# Mutating an antibody Fv against a WYL domain-containing protein

The target was a WYL domain-containing protein from Phenylobacterium: MDIERLSPLSRDLLRQALPDGRLVNVLYRGGSRVETGFERERRCFALGERGWLSFAGWEGAPADGEECLSKWELTRAAQVLLAEGLAQA

The starting Fv, with each chain numbered sequentially, was: VH: EVQLQQPGPVLVKPGASVRMSCKASGYTSTKYVINWVKQSHGKSLEWIGIISQSKPTQKYNQKFKGKATLTVDTSSSTAYMELNSLTSEDSAVYYCTRDERMYPAPFLLNYWGQGTSVTVSS VL: DVVLTQTPLSLPVNIGDQASISCKSTKSLEDPDGFDFLDWYLQKPGQSPQLLIYLASFRASGVPDRFSGSGSGTDFTLKISRVEAEDLGVYYCFQDEEDATFGSGTKLEIK

Computed backbone of the complex, before any changes:
């Protein structure tokens, strides 16, 4: 895992998780597909396969009156590398 | 385990319409979306479109707009596809498929129905 | 539309041979982080397709390690280190960048 090989968007995404180690993507709102949420979900999924994030479950349903959310957590390795990068910057 | 059940083969005449079902067995599938895929004999797979099981929010491949209509019946956990104005070019196997996980992840089509064979002949 | 072109269209093999299948895309499938959103499916005779490989190189659950995916950008390869009878069928690459599309297919069959 190498933070310098990540795009600015992915580094910013991982930094958003730093305060509590968590990320949330809104996939559906009121049963409607939220395209920006799916774009983030694809990125989280790929980062997960590369060891930066782990899937932490989801809430709700793609139904009227609900939001469907996916939840992700920084891996321990990612937390250490991000903390080291911040300390050096 | 959730399974996707599709009806068996159908024979229809040119110019007719056909409506086929895709039923998720065992319980309400409110956390899944359904993709539809066409496979002509001896040809590649073609993505038709996607619909949410809990609300009829659908997206179509531009090629199939006007040909295919996707709907859902949330009370029965059943998705439907209707093909209109049938021609011999519509003769194919039609699959419904969904993601393996219990949440809508990027297009990992891990569960497939057995397919409905549609034959259009005079 | 993104077009996926596979070669060869037919690949005759003996059991135990190594097999290699190419998929070429008209548009790069690499995201800004270098992740490649290209999947591989196998359709065995008389069956529905099944997922083999995702993100160009990751094996789906239950897929034997004789299957490997590689490549990036527009050029991707699926390899089978030793073909078994259960591996016969048609292989498709797949992308969902815009509208989802499948490759032209490669039939793996016995000589």
């Amino acid at each position: 895992m190498d933070i310098e090989r990540l795009s600015p968007l992915s580094r910013d995404l991982l930094r958003q998780a730093l305060p509590d180690g968590r990320l949330v993507n809104v996939l559906y709102r009121g049963g409607s597909r939220v395209e920006t949420g799916f774009e983030r979900e694809r990125r989280c999924f790929a980062l997960g396969e590369r060891g930066w994030l782990s899937f932490a479950g989801w809430e709700g349903a793609p139904a009227d009156g609900e939001e469907c959310l996916s939840k992700w957590e920084l891996t321990r390795a990612a937390q250490v590398l991000l903390a080291e990068g911040l300390a050096q910057a | 385990e959730v399974q996707l059940q599709q009806p068996g083969p159908v024979l229809v005449k040119p110019g007719a319409s056909v409506r086929m079902s895709c039923k998720a067995s065992g319980y309400t599938s409110t956390k899944y979306v359904i993709n539809w895929v066409k496979q002509s004999h001896g040809k590649s797979l073609e993505w038709i479109g996607i619909i949410s099981q809990s609300k009829p929010t659908q997206k179509y491949n531009q090629k199939f707009k006007g040909k295919a209509t996707l709907t859902v019946d949330t009370s029965s956990s059943t998705a439907y596809m209707e093909l209109n104005s049938l021609t011999s070019e519509d003769s194919a196997v039609y699959y419904c498929t969904r993601d393996e996980r219990m949440y809508p992840a990027p297009f990992l089509l891990n569960y497939w129905g057995q397919g409905t064979s549609v034959t259009v002949s005079s | 539309d993104v077009v996926l072109t596979q070669t060869p269209l037919s690949l005759p093999v003996n059991i135990g041979d190594q097999a290699s299948i190419s998929c070429k895309s008209t548009k790069s499938l690499e995201d800004p982080d270098g992740f490649d959103f290209l999947d591989w499916y196998l359709q065995k005779p008389g069956q529905s397709p099944q997922l083999l490989i995702y993100l160009a190189s990751f094996r789906a659950s239950g897929v034997p390690d004789r299957f490997s995916g590689s490549g990036s950008g527009t050029d991707f390869t699926l390899k089978i280190s030793r073909v078994e009878a259960e591996d016969l069928g048609v292989y498709y690459c797949f992308q969902d960048e815009e509208d989802a599309t499948f490759g032209s297919g490669t039939k793996l069959e016995i000589k």

All structures and effects on binding described here were computed rather than measured.

1. The first design combined heavy K55R and light F35L. Heavy Lys55 in CDR-H2 lay against target Gly31, and light Phe35 in CDR-L1 covered target Ala46, Leu47 and Arg50. With these mutations, predicted binding came out weaker than for the starting Fv, which remained the template. The variant could not be placed reliably on the target, so its contacts offered no explanation.

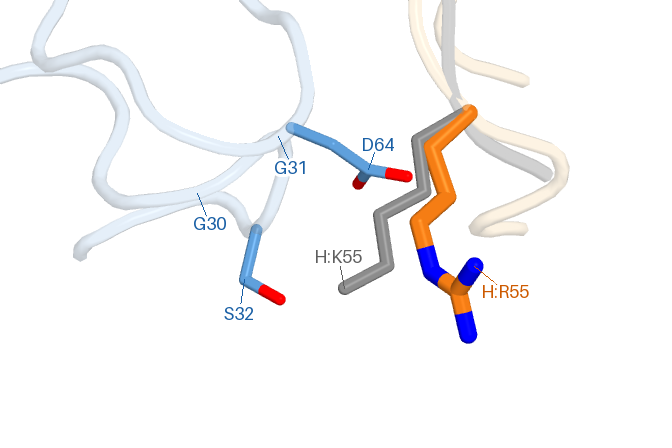
Heavy K55R, laid onto the earlier pose near target Gly30, Gly31, Ser32 and Asp64, with the old side chain gray, the new one orange and target residues blue. In every panel, a dashed line is a polar contact in that particular model; the text counts only contacts that most of the models share.

2. Light D96T changed a CDR-L3 aspartate that formed a salt bridge with target Arg42. I'd call it neutral for predicted binding, and the template stayed. The threonine hydrogen-bonded to the same arginine through both backbone and side chain, which may have made up for the lost charge pair.

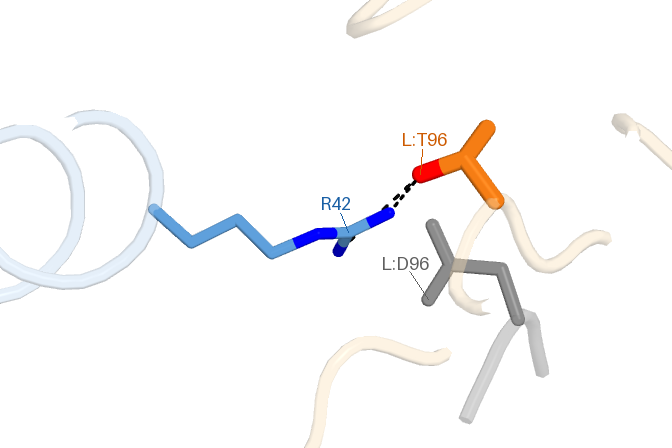
Light D96T beside target Arg42.

3. Heavy T57D/P104A came with light F37W. Heavy Thr57 hydrogen-bonded to the backbone of target Gly31, heavy Pro104 in CDR-H3 touched target Leu27, Tyr28, Phe38 and Trp58, and light Phe37 met target Arg42. For this variant, predicted affinity improved greatly, and it became the template. Heavy Asp57 formed a salt bridge with target Arg33, heavy Ala104 sat against target Arg33 and Phe38, and light Trp37 spanned target Arg42 and Ala46. The new charge pair and broader ring may have outweighed a lost salt bridge between light Asp31 and target Arg43, though no mutation could be credited alone.

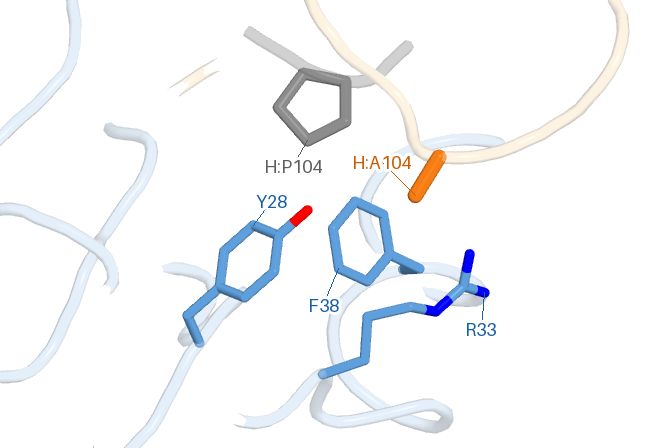
Heavy P104A near target Tyr28, Arg33 and Phe38, with the old binder laid onto the new pose.

4. Heavy S54A/L108Q came with light D33V. Heavy Ser54 bonded to the backbone of target Gly31 and touched target Pro62, while heavy Leu108 rested on target Phe45. Light Asp33 hydrogen-bonded to target Ser7 and Ser10 and paired with target Arg43. On this prediction, the mutations made binding much weaker, and they were dropped. Heavy Ala54 kept only the proline contact, and heavy Gln108 scarcely reached the phenylalanine. Light Val33 bonded to the serines through its backbone but could form no salt bridge. Each position had probably lost chemistry suited to its partner.

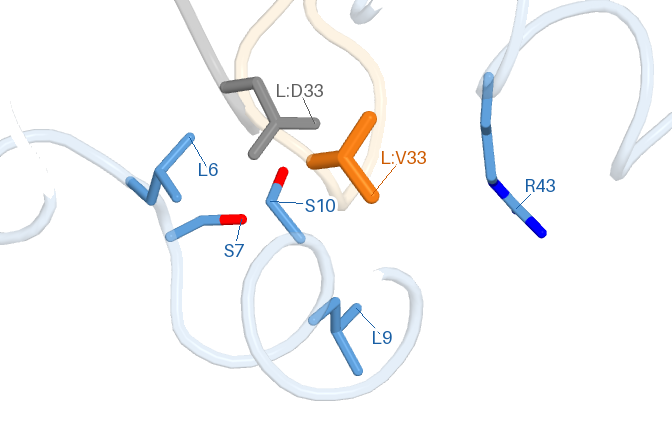
Light D33V among target Ser7, Leu9, Ser10 and Arg43.

5. Heavy Y103F removed the hydroxyl from a CDR-H3 tyrosine that lay against target Glu41. Carrying it, the binder was predicted to bind like the template, which was kept. The phenylalanine still touched target Glu41 and also reached target Phe45, suggesting that the hydroxyl contributed little.

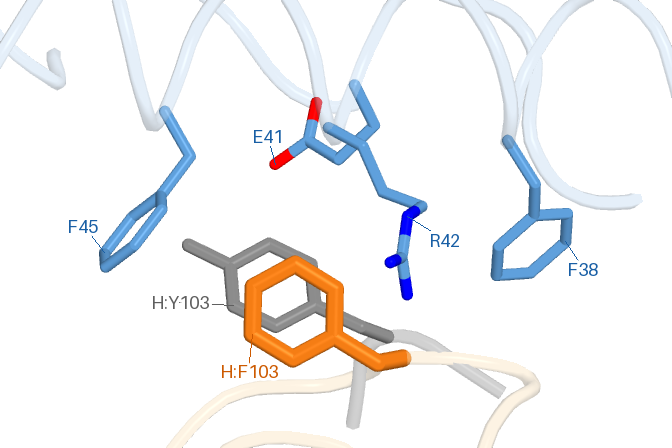
Heavy Y103F near target Phe38, Glu41, Arg42 and Phe45.

6. Heavy P106I and light P32D replaced two prolines, the first in CDR-H3 with no lasting target contact, the second in CDR-L1 just grazing target Ser7. On a quick pass through the predictions, the pair seemed to help binding, and it became the template. Heavy Ile106 nestled against target Arg42 and Phe45, although heavy Phe107 lost its contact with the latter. Light Asp32 hydrogen-bonded to target Ser7 and formed a salt bridge with target Arg43. Either newly engaged position, or both, could have supplied the gain.

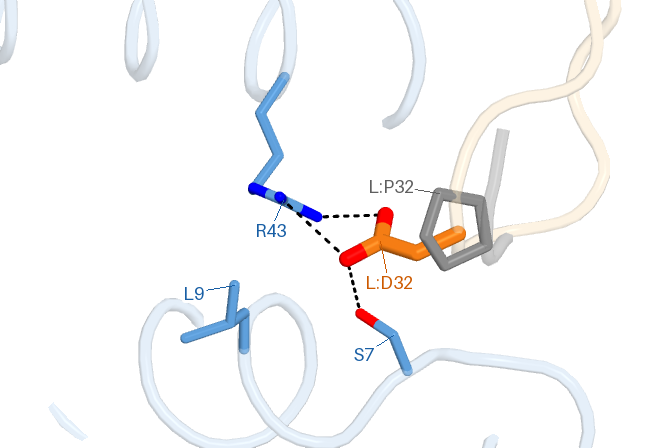
Light P32D near target Ser7, Leu9 and Arg43.

7. Heavy S52F enlarged a CDR-H2 serine that only brushed target Tyr28. With this mutation, predicted binding came out stronger than for the template, and it was carried forward. The ring lay against target Arg33 and Phe38, probably filling space that serine left open. Contacts also shifted elsewhere: heavy Arg101 gained a salt bridge with target Glu41, while heavy Lys31 left target Trp58. Although this was a single mutation, part of its benefit may therefore have been indirect.

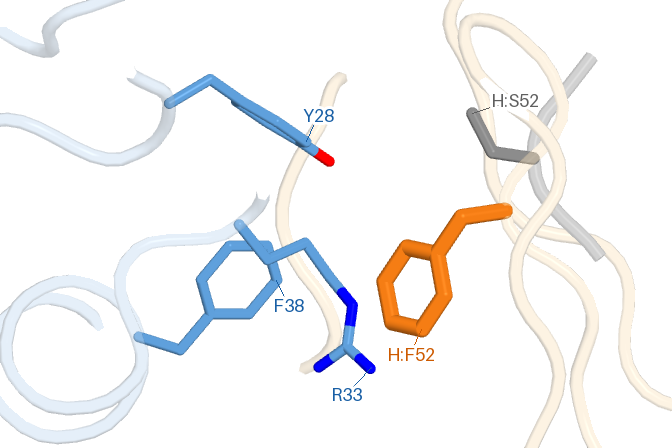
Heavy S52F beside target Tyr28, Arg33 and Phe38.

8. Heavy Q58T altered a CDR-H2 glutamine with no persistent target contact. I'd call it neutral for computed binding, and it was not kept. The threonine also stayed clear of the target, which likely explained the indifference.

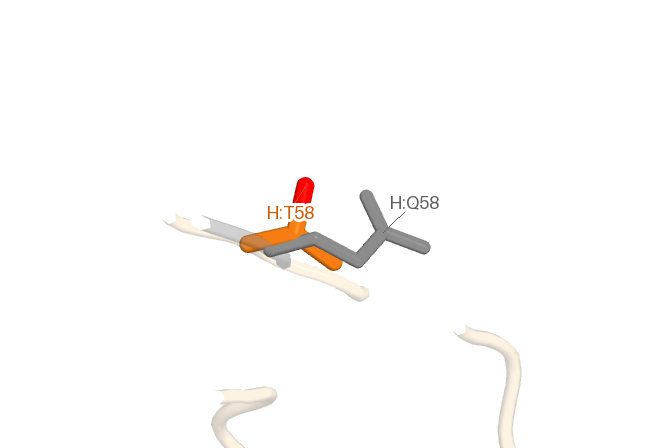
Heavy Q58T, with no target residue close enough to draw.

9. Heavy K31V replaced a CDR-H1 lysine that by now had no stable contact with the target. For this variant, predicted affinity held steady, and the template was unchanged. The valine touched target Pro62, but this small hydrophobic contact apparently added little.

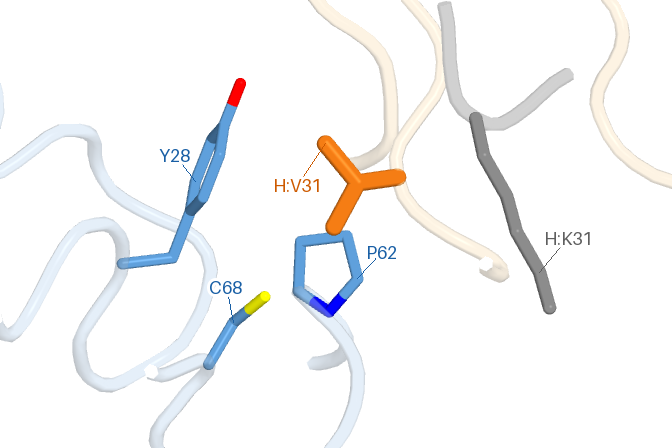
Heavy K31V near target Tyr28, Pro62 and Cys68.

10. Heavy D57H/R101M came with light D33V. Heavy Asp57 paired with target Arg33, and light Asp33 with target Arg43. Heavy Arg101 paired with target Glu41 while lying against target Phe55, Trp58 and Trp72. On this prediction, the mutations made binding far weaker, and none was retained. Heavy His57 moved to target Tyr28, heavy Met101 hardly reached target Trp58, and light Val33 touched target Leu9 and Arg43 without hydrogen bonds. Removing these salt bridges together was the likely cost.

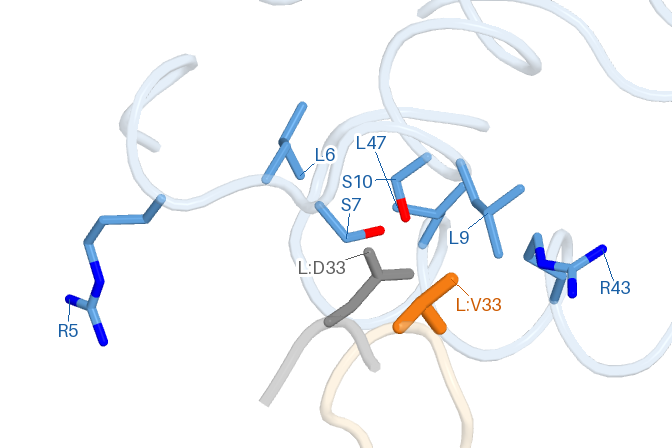
Light D33V near target Leu6, Ser7, Leu9, Ser10 and Arg43.

11. Heavy K55T came with light F35Y/Y54W. Heavy Lys55 bonded to the backbone of target Gly30 and paired with target Asp64. Light Phe35 covered target Ala46, Leu47 and Arg50, and light Tyr54, a framework residue, touched target Phe45 and hydrogen-bonded to target Glu49. Carrying these mutations, the binder was predicted to bind much worse than the template, which stayed. Heavy Thr55 touched target Tyr28 and Pro62 but lost the lysine's polar contacts. Light Trp54 kept the packing without the hydrogen bond. Light Tyr35 gave up target Leu47 and added hydrogen bonds to target Ala46 and Arg50, apparently too little to offset the losses.

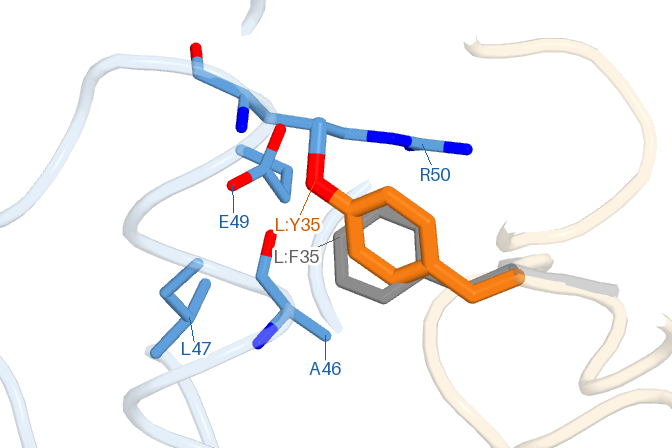
Light F35Y beside target Ala46, Leu47, Glu49 and Arg50.

12. Heavy L108R and light W37D changed a leucine resting on target Phe45 and a tryptophan covering target Arg42 and Ala46. At first pass, the pair seemed to hurt predicted binding badly, and it was discarded. No dependable binding arrangement emerged. Both mutations put charges where hydrophobic side chains had met a target helix, a plausible cause that contacts could not confirm.

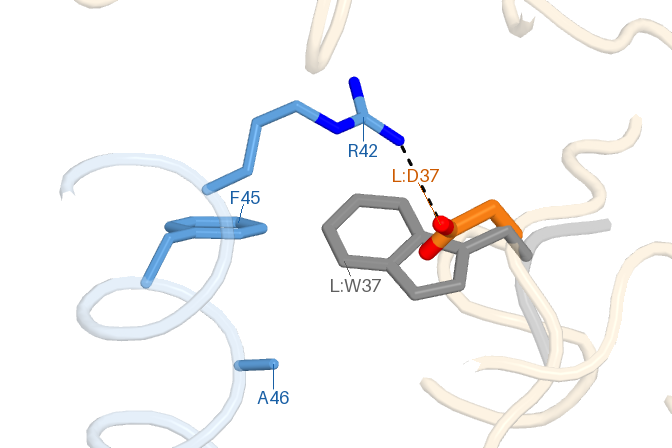
Light W37D near target Arg42, Phe45 and Ala46.

13. Heavy K59N came with light F58Y. Heavy Lys59 skimmed target Arg33, and light Phe58 in CDR-L2 lay against target Glu49 and Arg50. With these mutations, predicted binding came out weaker, so the template stood. Heavy Asn59 made no lasting contact, and light Tyr58 kept only the glutamate. Heavy Phe52 also slipped from target Arg33 and Phe38 to Tyr28. The lost packing may have mattered, though why these modest mutations shifted it was unclear.

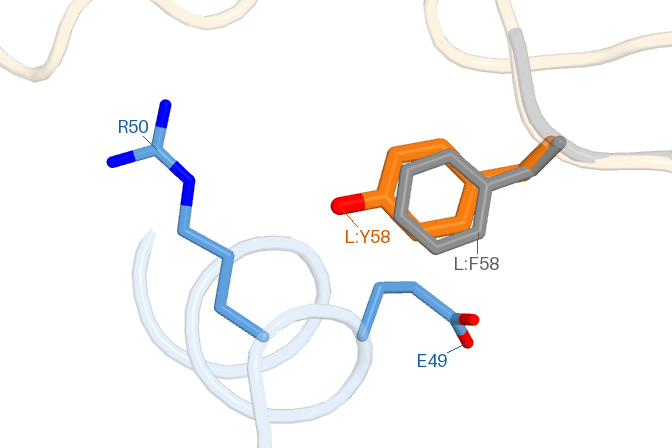
Light F58Y beside target Glu49 and Arg50.

14. Heavy F52R/A105V changed the ring lying on target Arg33 and Phe38 and a CDR-H3 alanine that also touched target Phe38. I'd call the pair a loser for predicted binding, and it was not adopted. Heavy Arg52 touched target Tyr28 and Phe38 but brought its positive charge close to target Arg33. Repulsion may have outweighed the new contacts of heavy Val105 with target Glu41 and Arg42.

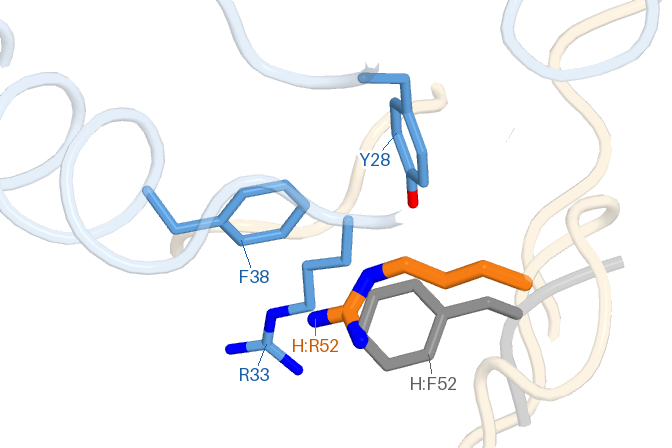
Heavy F52R beside target Tyr28, Arg33 and Phe38.

15. Heavy K55T came with light W37R. The lysine engaged target Gly30, Gly31 and Asp64, and the tryptophan covered target Arg42 and Ala46. For this variant, predicted affinity declined sharply, and the template remained. Heavy Thr55 touched only target Tyr28, while light Arg37 crowded the like-charged target Arg42. Since the design with aspartate at light 37 had also fared poorly, losing the ring may have mattered as well as the repulsion.

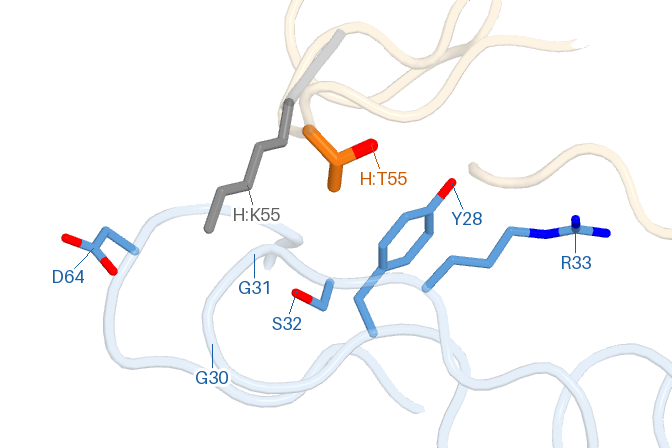
Heavy K55T near target Tyr28, Gly30, Gly31 and Asp64.

16. Heavy L108G came with light D33E/F35L. Heavy Leu108 rested on target Phe45, light Asp33 engaged target Leu6, Ser7, Ser10 and Arg43, and light Phe35 covered target Ala46, Leu47 and Arg50. On this prediction, the mutations made binding much weaker, and they were set aside. The complex was too uncertain to read contacts from. Glutamate preserved the charge, so its extra length or the shrinking of the two hydrophobic side chains may have been responsible.

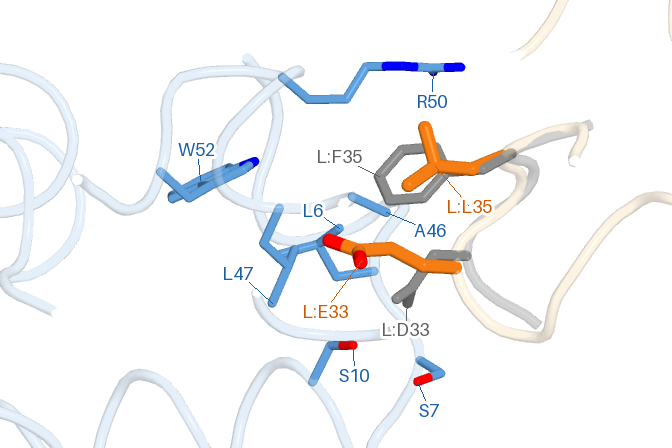
Light D33E/F35L, laid onto the earlier pose near target Ser7, Ser10, Ala46, Leu47 and Arg50.

17. Heavy I106Y/F107W enlarged two CDR-H3 neighbors: the isoleucine lay against target Arg42 and Phe45, while the phenylalanine only grazed target Arg42. Carrying both, the binder was predicted to bind like the template, which was retained. Heavy Tyr106 turned to target Phe38, and heavy Trp107 covered target Glu41, Arg42 and Phe45. One residue appeared to take over the other's job.

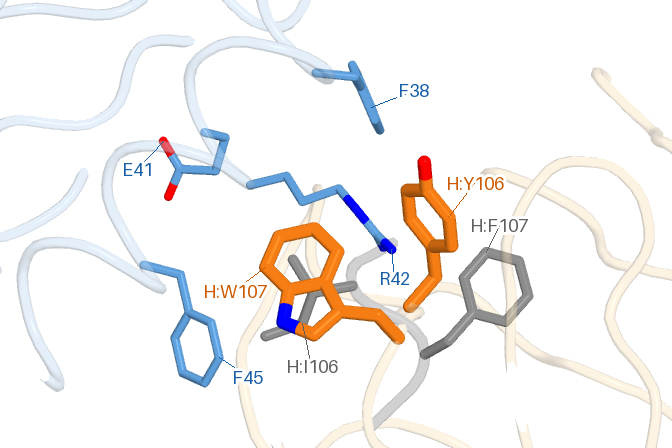
Heavy I106Y/F107W near target Phe38, Glu41, Arg42 and Phe45.

The best design overall was design 7, carrying heavy S52F/T57D/P104A/P106I and light P32D/F37W. It was predicted to bind far better than the starting Fv, with a confidently modelled interface. Its sequence was: VH: EVQLQQPGPVLVKPGASVRMSCKASGYTSTKYVINWVKQSHGKSLEWIGIIFQSKPDQKYNQKFKGKATLTVDTSSSTAYMELNSLTSEDSAVYYCTRDERMYAAIFLLNYWGQGTSVTVSS VL: DVVLTQTPLSLPVNIGDQASISCKSTKSLEDDDGFDWLDWYLQKPGQSPQLLIYLASFRASGVPDRFSGSGSGTDFTLKISRVEAEDLGVYYCFQDEEDATFGSGTKLEIK

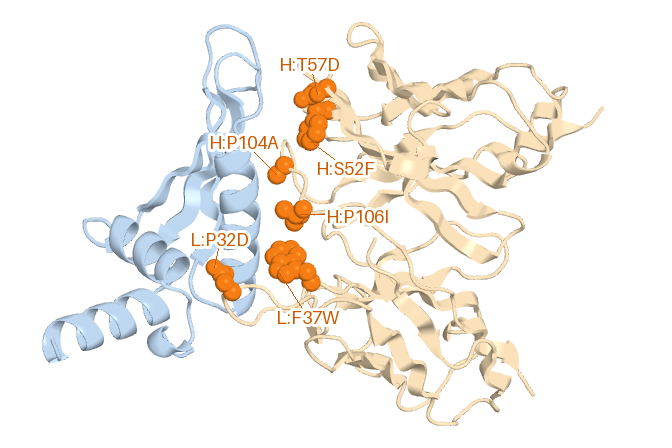
The final complex, with the target pale blue, the binder pale orange and the side chains that differ from the start shown as orange spheres.

For this target, the predictions favored complementary charges around a hydrophobic, largely aromatic surface. Aspartates at light 32 and 33 suited target Ser7 and Arg43, and aspartate at heavy 57 suited target Arg33. Heavy Lys55 and Arg101 answered target Asp64 and Glu41. Phenylalanine at heavy 52, the only improvement isolated by a single mutation, covered target Arg33 and Phe38. Along the target helix from Arg42 to Arg50, the favored side chains were aliphatic at heavy 106 and 108 and aromatic at light 35, 37, 54 and 58.

The predictions tolerated threonine at light 96, phenylalanine at heavy 103 and the mutations tried at heavy 31 and 58. They disfavored designs that placed arginine beside target Arg33 or Arg42, replaced light Asp33 or heavy Lys55, shrank light Phe35, or put charged, polar or tiny residues in place of light Trp37 or heavy Leu108. Those warnings all came from combined mutations, so the cost of each alone remained uncertain.